# Fitting a minibinder to a bacterial cupin domain

The binding site on this target, a bacterial cupin type-2 domain-containing protein, poses a problem of mixed chemistry. Nonpolar side chains from its helices and loops lie among polar groups, a few charges and stretches of exposed backbone. A binder has to cover this surface while compensating for the hydrogen bonds to water that it displaces.

Target sequence: MPFKHQVLTDPIKGDVYEFLETAQDSQGERVSIKMTVKTKGQLVPMHLHMLQDEHFTVLSGQLTVLHEGKSQVLQAGDSIVLAKNQVHNHFNNHDEPVEFIQTVSPALDFDYFIENLINYTIDHQVKGGKFGLIQQLVTSKYIASKSYVAGIPIPVQNFLMNVVGPIAKLFGVKALYAEYCGINK

Starting binder, 71 residues: MSEEEEEEFKEMLRMLKELIRRSDEDIDPETMQEYMEFLARVGKRGPKSPSEYIAYMLLILLILDSIEYFI

Predicted structure:
């Protein structure tokens, strides 16, 4: 499990993640992560979170948010709530780094997932650091923090997860890896 | 299939060839967004033939393999 004030750095993109409040700290109510994003561009697709709301507060730089068919640029001190089931994205679209707090409510396993994703990237730098398709499908099938890519019908995404996930688990693929978690509280 | 739908099927096949050719490369965000918008159009209307359905599913798999898992 991640711990309060743990700092992780994505070795490929250079993004910095600091856990301000973990699921354990908040008794499952929320996860708060301070993110510093240097890399410019919309690096992940539009998506939605089925069970969780997100709150973003910008500390420095400018955060670009795509939400409900609108593009907004948030300045230091600005905040926004992105409700569950709303298709959205957030990214740095400027040359200067952006620093913001992302709060996810309820927590579920979101902080454990983020820690796993970053430490997987660190451990697999030589291979580009990313979850491959099979790992993505297993992780998506079995984590509580359910998310879907916009633009692909949800039944198709569920079909892929429901077919590939159980099969891959029989061959030893785990949804999340305990060895990627910090043990200190 | 209409002529427009047939052209979309041919475009889908071109995208598949390109993704296979670039399997070891990162895809730039602008190209990825173009592919995702194309998938959304085909998904909305629905694939019309067994061949188009297979191509559509393969395109989804290759695009999903290309993206970073999102946060």
């Amino acid at each position: 499990m991640p711990f309060k004030h743990q700092v992780l750095t994505d070795p490929i993109k250079g993004d910095v993640y600091e856990f301000l409040e973990t699921a354990q700290d908040s008794q499952g109510e929320r996860v708060s992560i301070k993110m510093t994003v240097k890399t410019k561009g919309q690096l992940v697709p539009m998506h939605l979170h089925m069970l969780q709301d997100e709150h973003f507060t910008v500390l420095s730089g400018q955060l670009t948010v795509l939400h409900e068919g609108k593009s907004q640029v948030l300045q230091a001190g600005d905040s926004i709530v992105l409700a569950k089931n709303q298709v959205h994205n957030h990214f740095n679209n400027h040359d200067e780094p952006v620093e913001f707090i992302q709060t996810v409510s309820p927590a579920l396993d979101f902080d454990y997932f983020i820690e796993n994703l970053i430490n997987y990237t660190i451990d697999h730098q030589v291979k580009g650091g990313k979850f491959g398709l099979i790992q993505q499908l297993v992780t998506s099938k079995y984590i509580a923090s359910k998310s879907y890519v916009a633009g692909i019908p949800i039944p198709v995404q569920n079909f892929l997860m429901n077919v590939v996930g159980p099969i891959a688990k029989l061959f030893g693929v785990k949804a999340l890896y305990a060895e990627y978690c910090g043990i200190n509280k | 299939m209409s002529e427009e739908e047939e052209e979309e099927f041919k475009e889908m096949l071109r995208m598949l060839k390109e993704l296979i050719r670039r399997s070891d490369e990162d895809i730039d965000p602008e190209t990825m967004q173009e592919y995702m918008e194309f998938l959304a159009r085909v998904g909305k209307r629905g694939p019309k033939s067994p061949s188009e359905y297979i191509a559509y599913m393969l395109l989804i798999l290759l695009i999903l393999d290309s993206i970073e898992y999102f946060i």

All structures and binding effects described here come from computation, and none has been measured in a laboratory.

At the start, the binder's second and third helices lie against the target, and its C-terminal loop, residues 67 to 71, reaches toward target Y17, F110 and I114. Each step makes one or two substitutions in the parent, meaning the best design so far, and is compared with that parent. Residues belong to the binder unless marked as the target's.

Step 1. With Y56→I and D65→S in place, predicted binding falls sharply. Both sit in helix 3, where Y56 only grazes target P153, while D65 rests against target L133 and hydrogen-bonds to its backbone. The variant cannot be placed reliably on the target, so its contacts are unknown. Serine may be too short to keep the hydrogen bond, though losing the tyrosine could also matter.

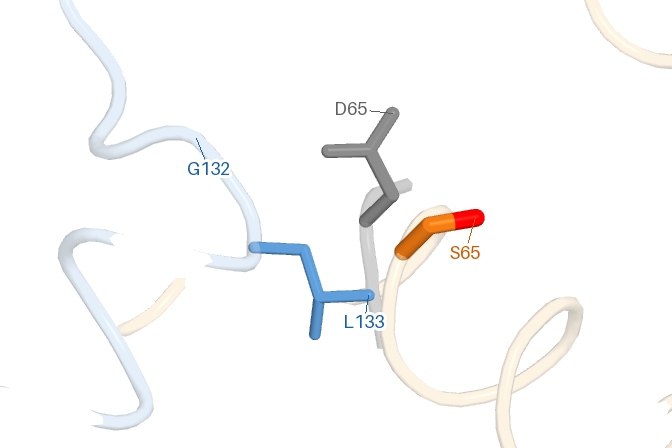
D65→S beside target G132 and L133, with the old side chain in gray, the new one in orange and target residues in blue. Each close-up shows one of several predicted models, with close polar atoms joined by dashes; the text follows the consensus of the predictions, so the two can differ.

Step 2. Here's what L64→Y and I67→Q do to this binder: they greatly lower its predicted affinity. In the parent, L64 of helix 3 touches target L133 and I152, and I67 of the terminal loop touches target P45. Both hydrogen-bond to target Q136 through their backbones. No dependable binding geometry emerges for the variant, perhaps because tyrosine crowds the leucine's space or glutamine puts a polar amide against a nonpolar surface.

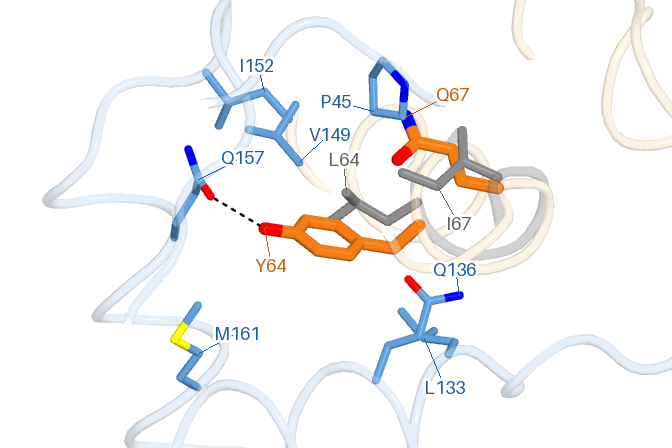
L64→Y and I67→Q with target residues including P45, L133, Q136 and I152.

Step 3. Under the L61→Q and I71→K variant, interaction with the target is predicted to be disfavoured. L61 in helix 3 normally meets target L133 and L160, and the terminal I71 meets target Y17, F110 and I114. The variant's placement is uncertain. Burying an amide or a charge in these largely hydrophobic surroundings is probably costly, but the two effects cannot be separated.

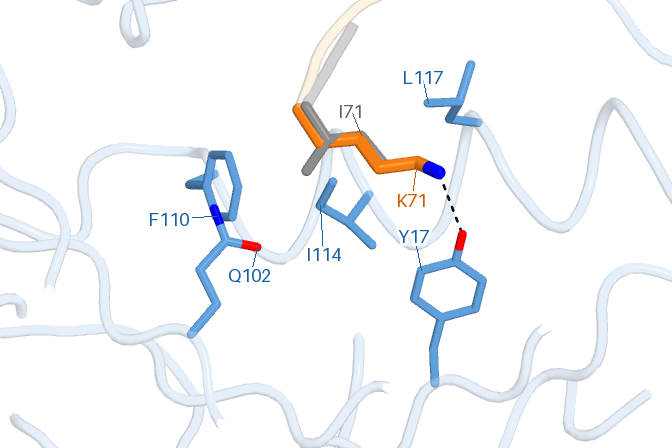
I71→K among target Y17, Q102, F110, I114 and L117.

Step 4. With P29→M and Y69→F in place, modelled binding stays about level. In helix 2, methionine keeps the proline's contact with target Q42 and extends to target V44 and P45. Removing the hydroxyl at loop position 69 costs the hydrogen bonds to target S140, and the ring leaves target F113, F131 and T139 for V149, while its backbone bonds to target Q136. Gains and losses may cancel, and neither substitution is kept.

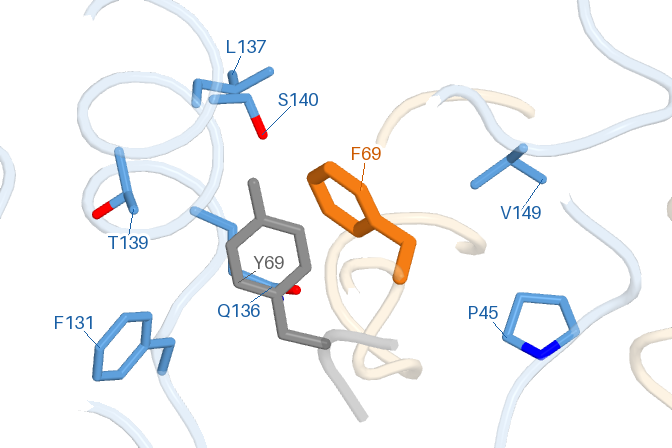
Y69→F near target F131, Q136, T139, S140 and V149.

Step 5. Here's what M57→L and I67→M do: they leave computed affinity essentially unchanged. M57 in helix 3 lies against target V156, whereas leucine only brushes target V156 and L160. M67 keeps target P45 and adds V149, but loses the backbone hydrogen bond to target Q136, and L64 slips off target I152. This looks like an even trade, and the starting design remains the parent.

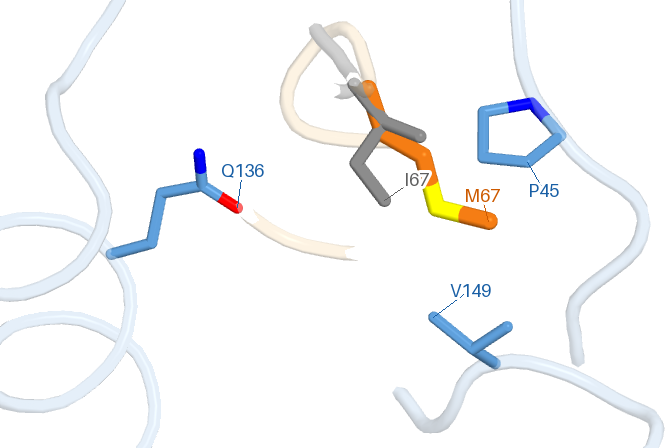
I67→M beside target P45, Q136 and V149.

Step 6. Under the L61→M and L64→D variant, interaction is expected to be strongly disfavoured. The two leucines cover target L133, I152 and L160 between them, and the variant has no trustworthy docked position. Methionine preserves nonpolar character, so the likelier cause is the aspartate, whose charge would have to shed water without gaining a partner. The paired change does not prove this.

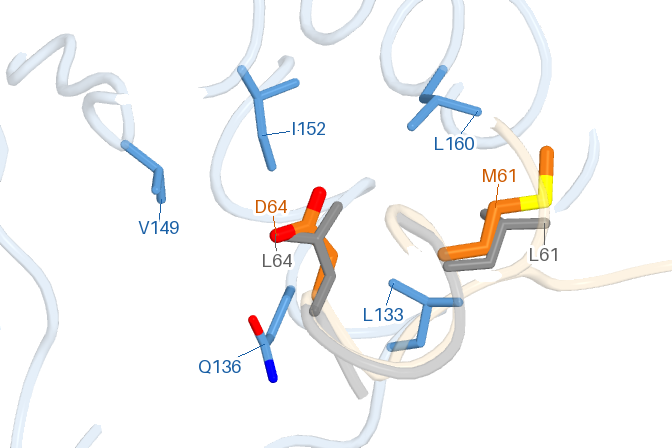
L61→M and L64→D, overlaid on the parent's pose, with target L133, Q136, V149, I152 and L160.

Step 7. With M36→L and A40→D in place, predicted binding rises. Both lie in helix 2. Where M36 touches only target I152, leucine also reaches target P45 and V149. D40 keeps the alanine's contact with target G151 and adds a hydrogen bond between the two backbones, which does not involve its carboxylate. Elsewhere, Q33 gains packing and a hydrogen bond with target M46, and I67 reaches target V149. The helix seems to seat more closely, and both substitutions pass into the new parent.

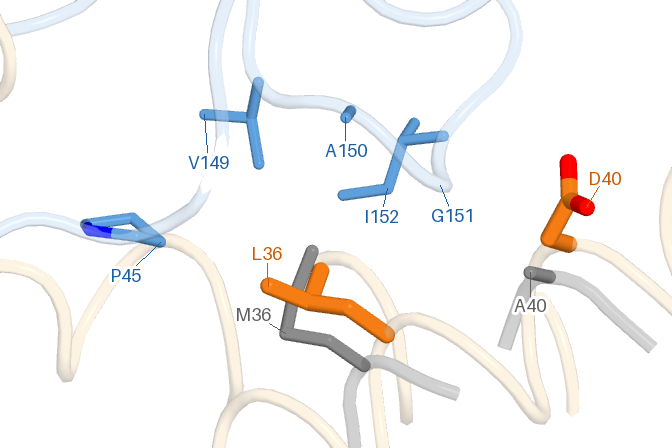
M36→L and A40→D with target P45, V149, A150, G151 and I152.

Step 8. Here's what F70→P does to this binder: it raises predicted affinity. In the current parent, the large ring at this loop position touches only target V149. Proline keeps that contact, adds target H47 and makes a backbone hydrogen bond to target S147. Its neighbours gain too, with E68 meeting target V44, Y69 target F131 and I71 target F113, although I67 loses its bond to target Q136. Proline restricts backbone rotation and plausibly holds the loop in a shape that suits the site. It is carried forward.

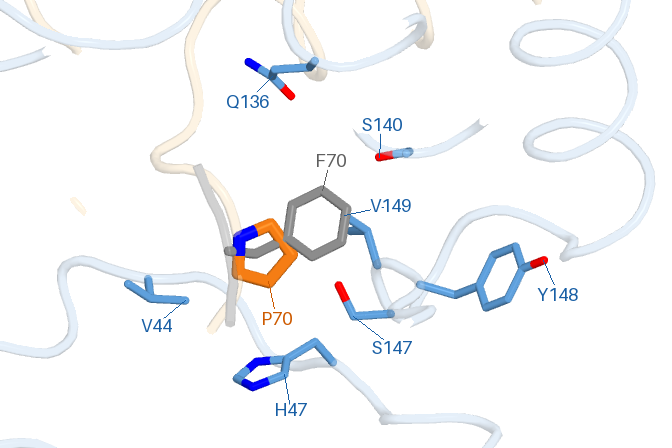
F70→P near target V44, H47, S147, Y148 and V149.

Step 9. Under the I71→F variant, modelled interaction is largely unaffected. Isoleucine now contacts target F113, I114 and L117. Phenylalanine keeps the last two and adds target Y17, M35, V44 and F110. E68 also gains a salt bridge to target K13, while P70 loses its bond to target S147. The contacts do not explain why wider coverage brings no benefit, and the parent keeps I71.

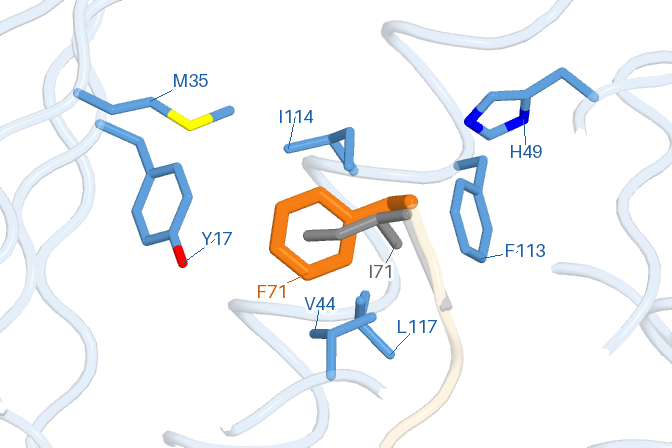
I71→F among target Y17, M35, V44, F113, I114 and L117.

Step 10. With L64→Q in place, computed binding falls steeply. Glutamine retains the contact with target L133 and the backbone hydrogen bond to target Q136, but loses target I152. Contacts elsewhere shift in both directions. This substitution isolates position 64 and suggests that it needs a nonpolar side chain of about leucine's size, which also fits the tyrosine and aspartate variants.

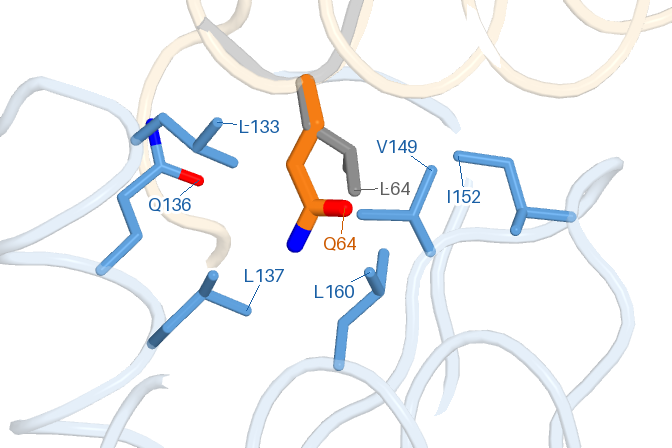
L64→Q with target residues including L133, Q136 and I152.

Step 11. Here's what L36→W and L39→T do: they lower predicted affinity by a wide margin. These helix 2 leucines both lean on target I152, and L36 also touches target V149. The variant finds no convincing arrangement on the target. Tryptophan may be too bulky, threonine may be too short and polar, or both may contribute.

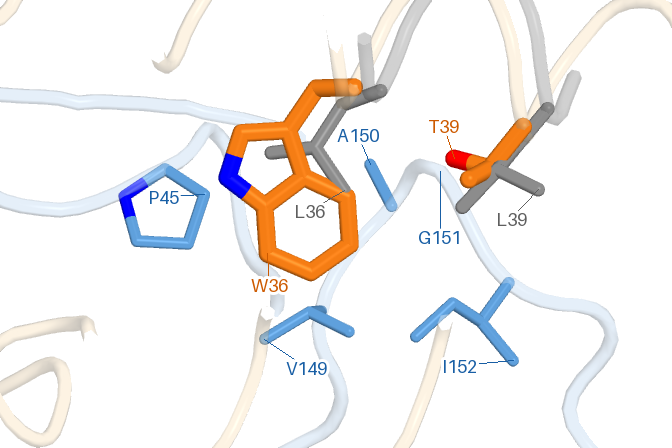
L36→W and L39→T beside target P45, V149, G151 and I152.

Step 12. Under the Q33→E and I71→M variant, interaction is predicted to be disfavoured. In helix 2, glutamate keeps the glutamine's contact with target M46 and hydrogen-bonds to its backbone. M71 holds target I114 and L117 and makes a backbone bond to target H49, but gives up target F113. P29 also loses target L43, and E68 exchanges target V44 for the salt bridge to target K13. The lost packing may outweigh the new polar contacts, though neither substitution can be blamed alone.

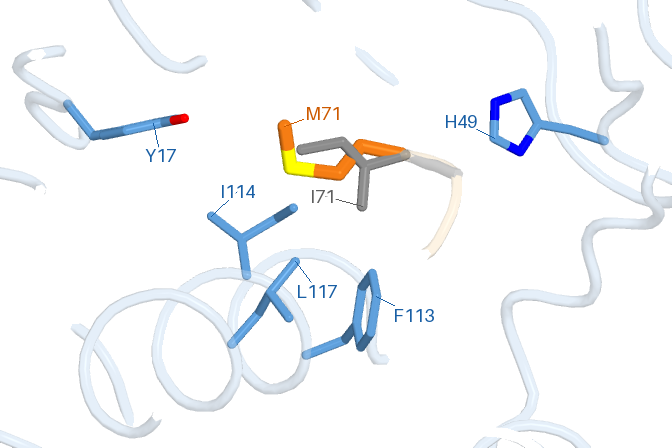
I71→M among target Y17, H49, F113, I114 and L117.

Step 13. With D65→E and I67→V in place, predicted binding holds roughly steady. Glutamate reproduces the aspartate's packing and hydrogen bond at target L133, suggesting that either carboxylate can serve. The smaller valine keeps target P45 but no longer reaches V149, while the I71 backbone gains a bond to target Q102. Neither substitution is adopted.

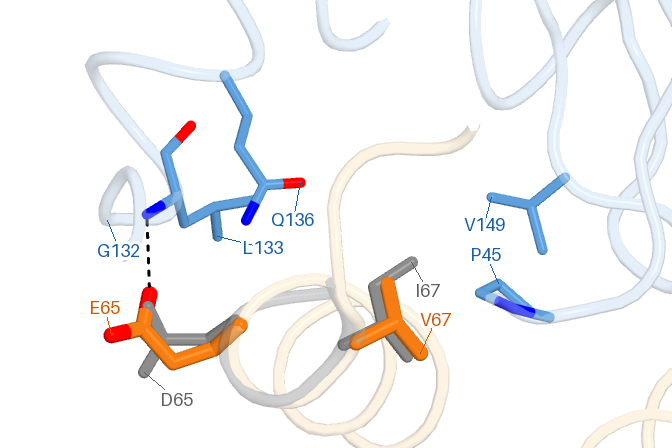
D65→E and I67→V with target P45, G132, L133, Q136 and V149.

Step 14. Here's what I67→Y and E68→D do to this binder: they sharply lower its modelled affinity. Tyrosine stays on target P45 and makes a backbone bond to target Q136, but loses target V149. Aspartate trades the glutamate's contact with target V44 for a salt bridge to target K13. P70 also loses target H47 and S147, so the pair probably displaces the loop at a cost that the salt bridge cannot repay.

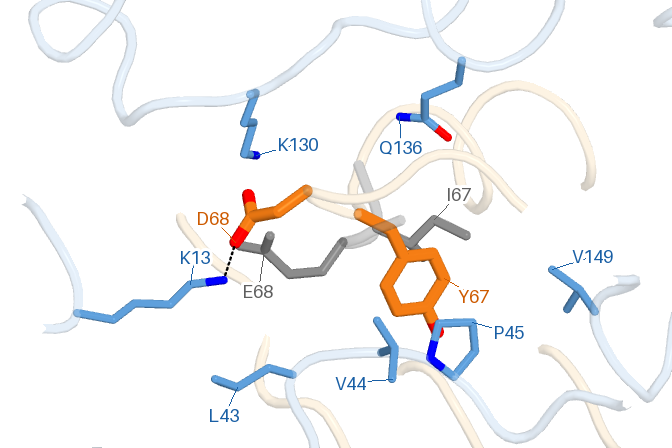
I67→Y and E68→D near target K13, V44, P45, Q136 and V149.

Step 15. Under the L39→R variant, interaction is expected to be heavily disfavoured. Leucine rests on target I152, whereas the arginine variant cannot be positioned with any certainty. A long, charged side chain may suit this nonpolar spot poorly, or it may disturb the packing of the binder's own helices.

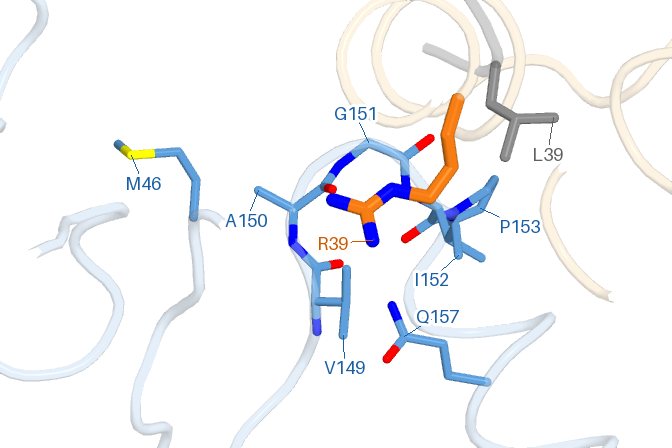
L39→R, overlaid on the parent's pose, near target V149, G151, I152 and P153.

Step 16. With P29→M and I71→H in place, predicted binding rises. Methionine extends the proline's contacts with target Q42 and L43 to V44 and P45. Histidine keeps the isoleucine's packing against target F113, I114 and L117, and adds a hydrogen bond to target Y17 and a backbone bond to target Q102. Its ring can both pack and hydrogen-bond, which may suit this mixed environment. E68 gains the salt bridge to target K13, while L39 loses target I152 and P70 its bond to target S147. Neither substitution is tested alone, and both enter the parent.

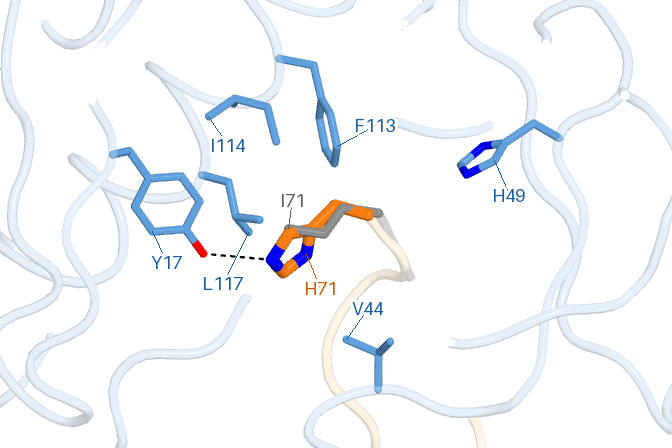
I71→H among target Y17, V44, H49, F113, I114 and L117.

Step 17. Here's what I60→L does: it greatly lowers computed affinity. Both isomers touch target I152 from helix 3, and the only contact lost is between M57 and target V156. Moving the side chain's branch point may shift the helix, but the contacts do not account for so large an effect.

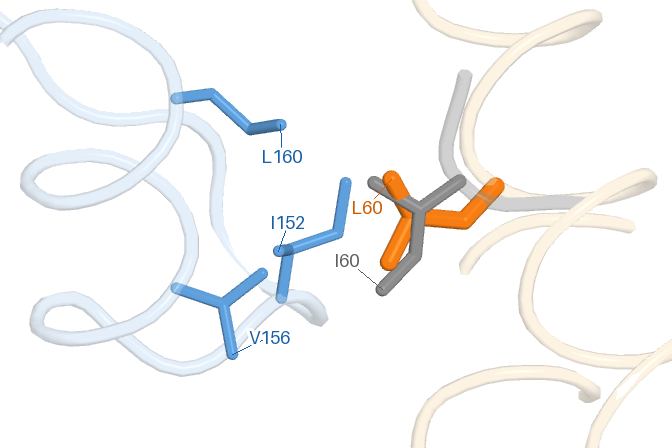
I60→L beside target I152, V156 and L160.

The best design overall is the one from step 16. It carries P29→M, M36→L, A40→D, F70→P and I71→H, its interface is modelled with confidence, and it is predicted to bind far better than the starting design.

Final sequence: MSEEEEEEFKEMLRMLKELIRRSDEDIDMETMQEYLEFLDRVGKRGPKSPSEYIAYMLLILLILDSIEYPH

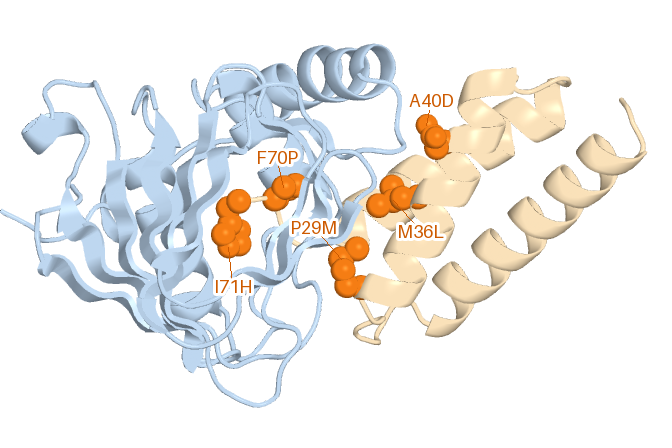
The whole final complex, with the target in pale blue, the binder in pale orange and the side chains that differ from the start as orange spheres.

The predictions favour a binder that covers target L133, V149, I152, V156 and L160 with closely fitting aliphatic side chains, here L36, I60, L61 and L64, supported by M57 and I67. The evidence is most direct for leucine at 64 and isoleucine at 60. Leucine is also preferred to arginine at 39, even though it no longer touches target I152 in the final model. Along helix 2, L36 is favoured together with D40, whose backbone meets that of target G151. A carboxylate at 65 appears to suit the backbone of target L133.

In the terminal loop, the predictions favour proline at 70 and, in combination with methionine at 29, histidine at 71. Tyrosine at 69 supplies packing and hydrogen bonds to target S140, although its hydroxyl is not shown to be essential. The models argue against polar or charged side chains on the hydrophobic face and, on the weaker evidence of paired substitutions, against large aromatic rings at 36, 64 and 67. They also caution against giving up close packing for a salt bridge, or assuming that one aliphatic side chain can stand in for another.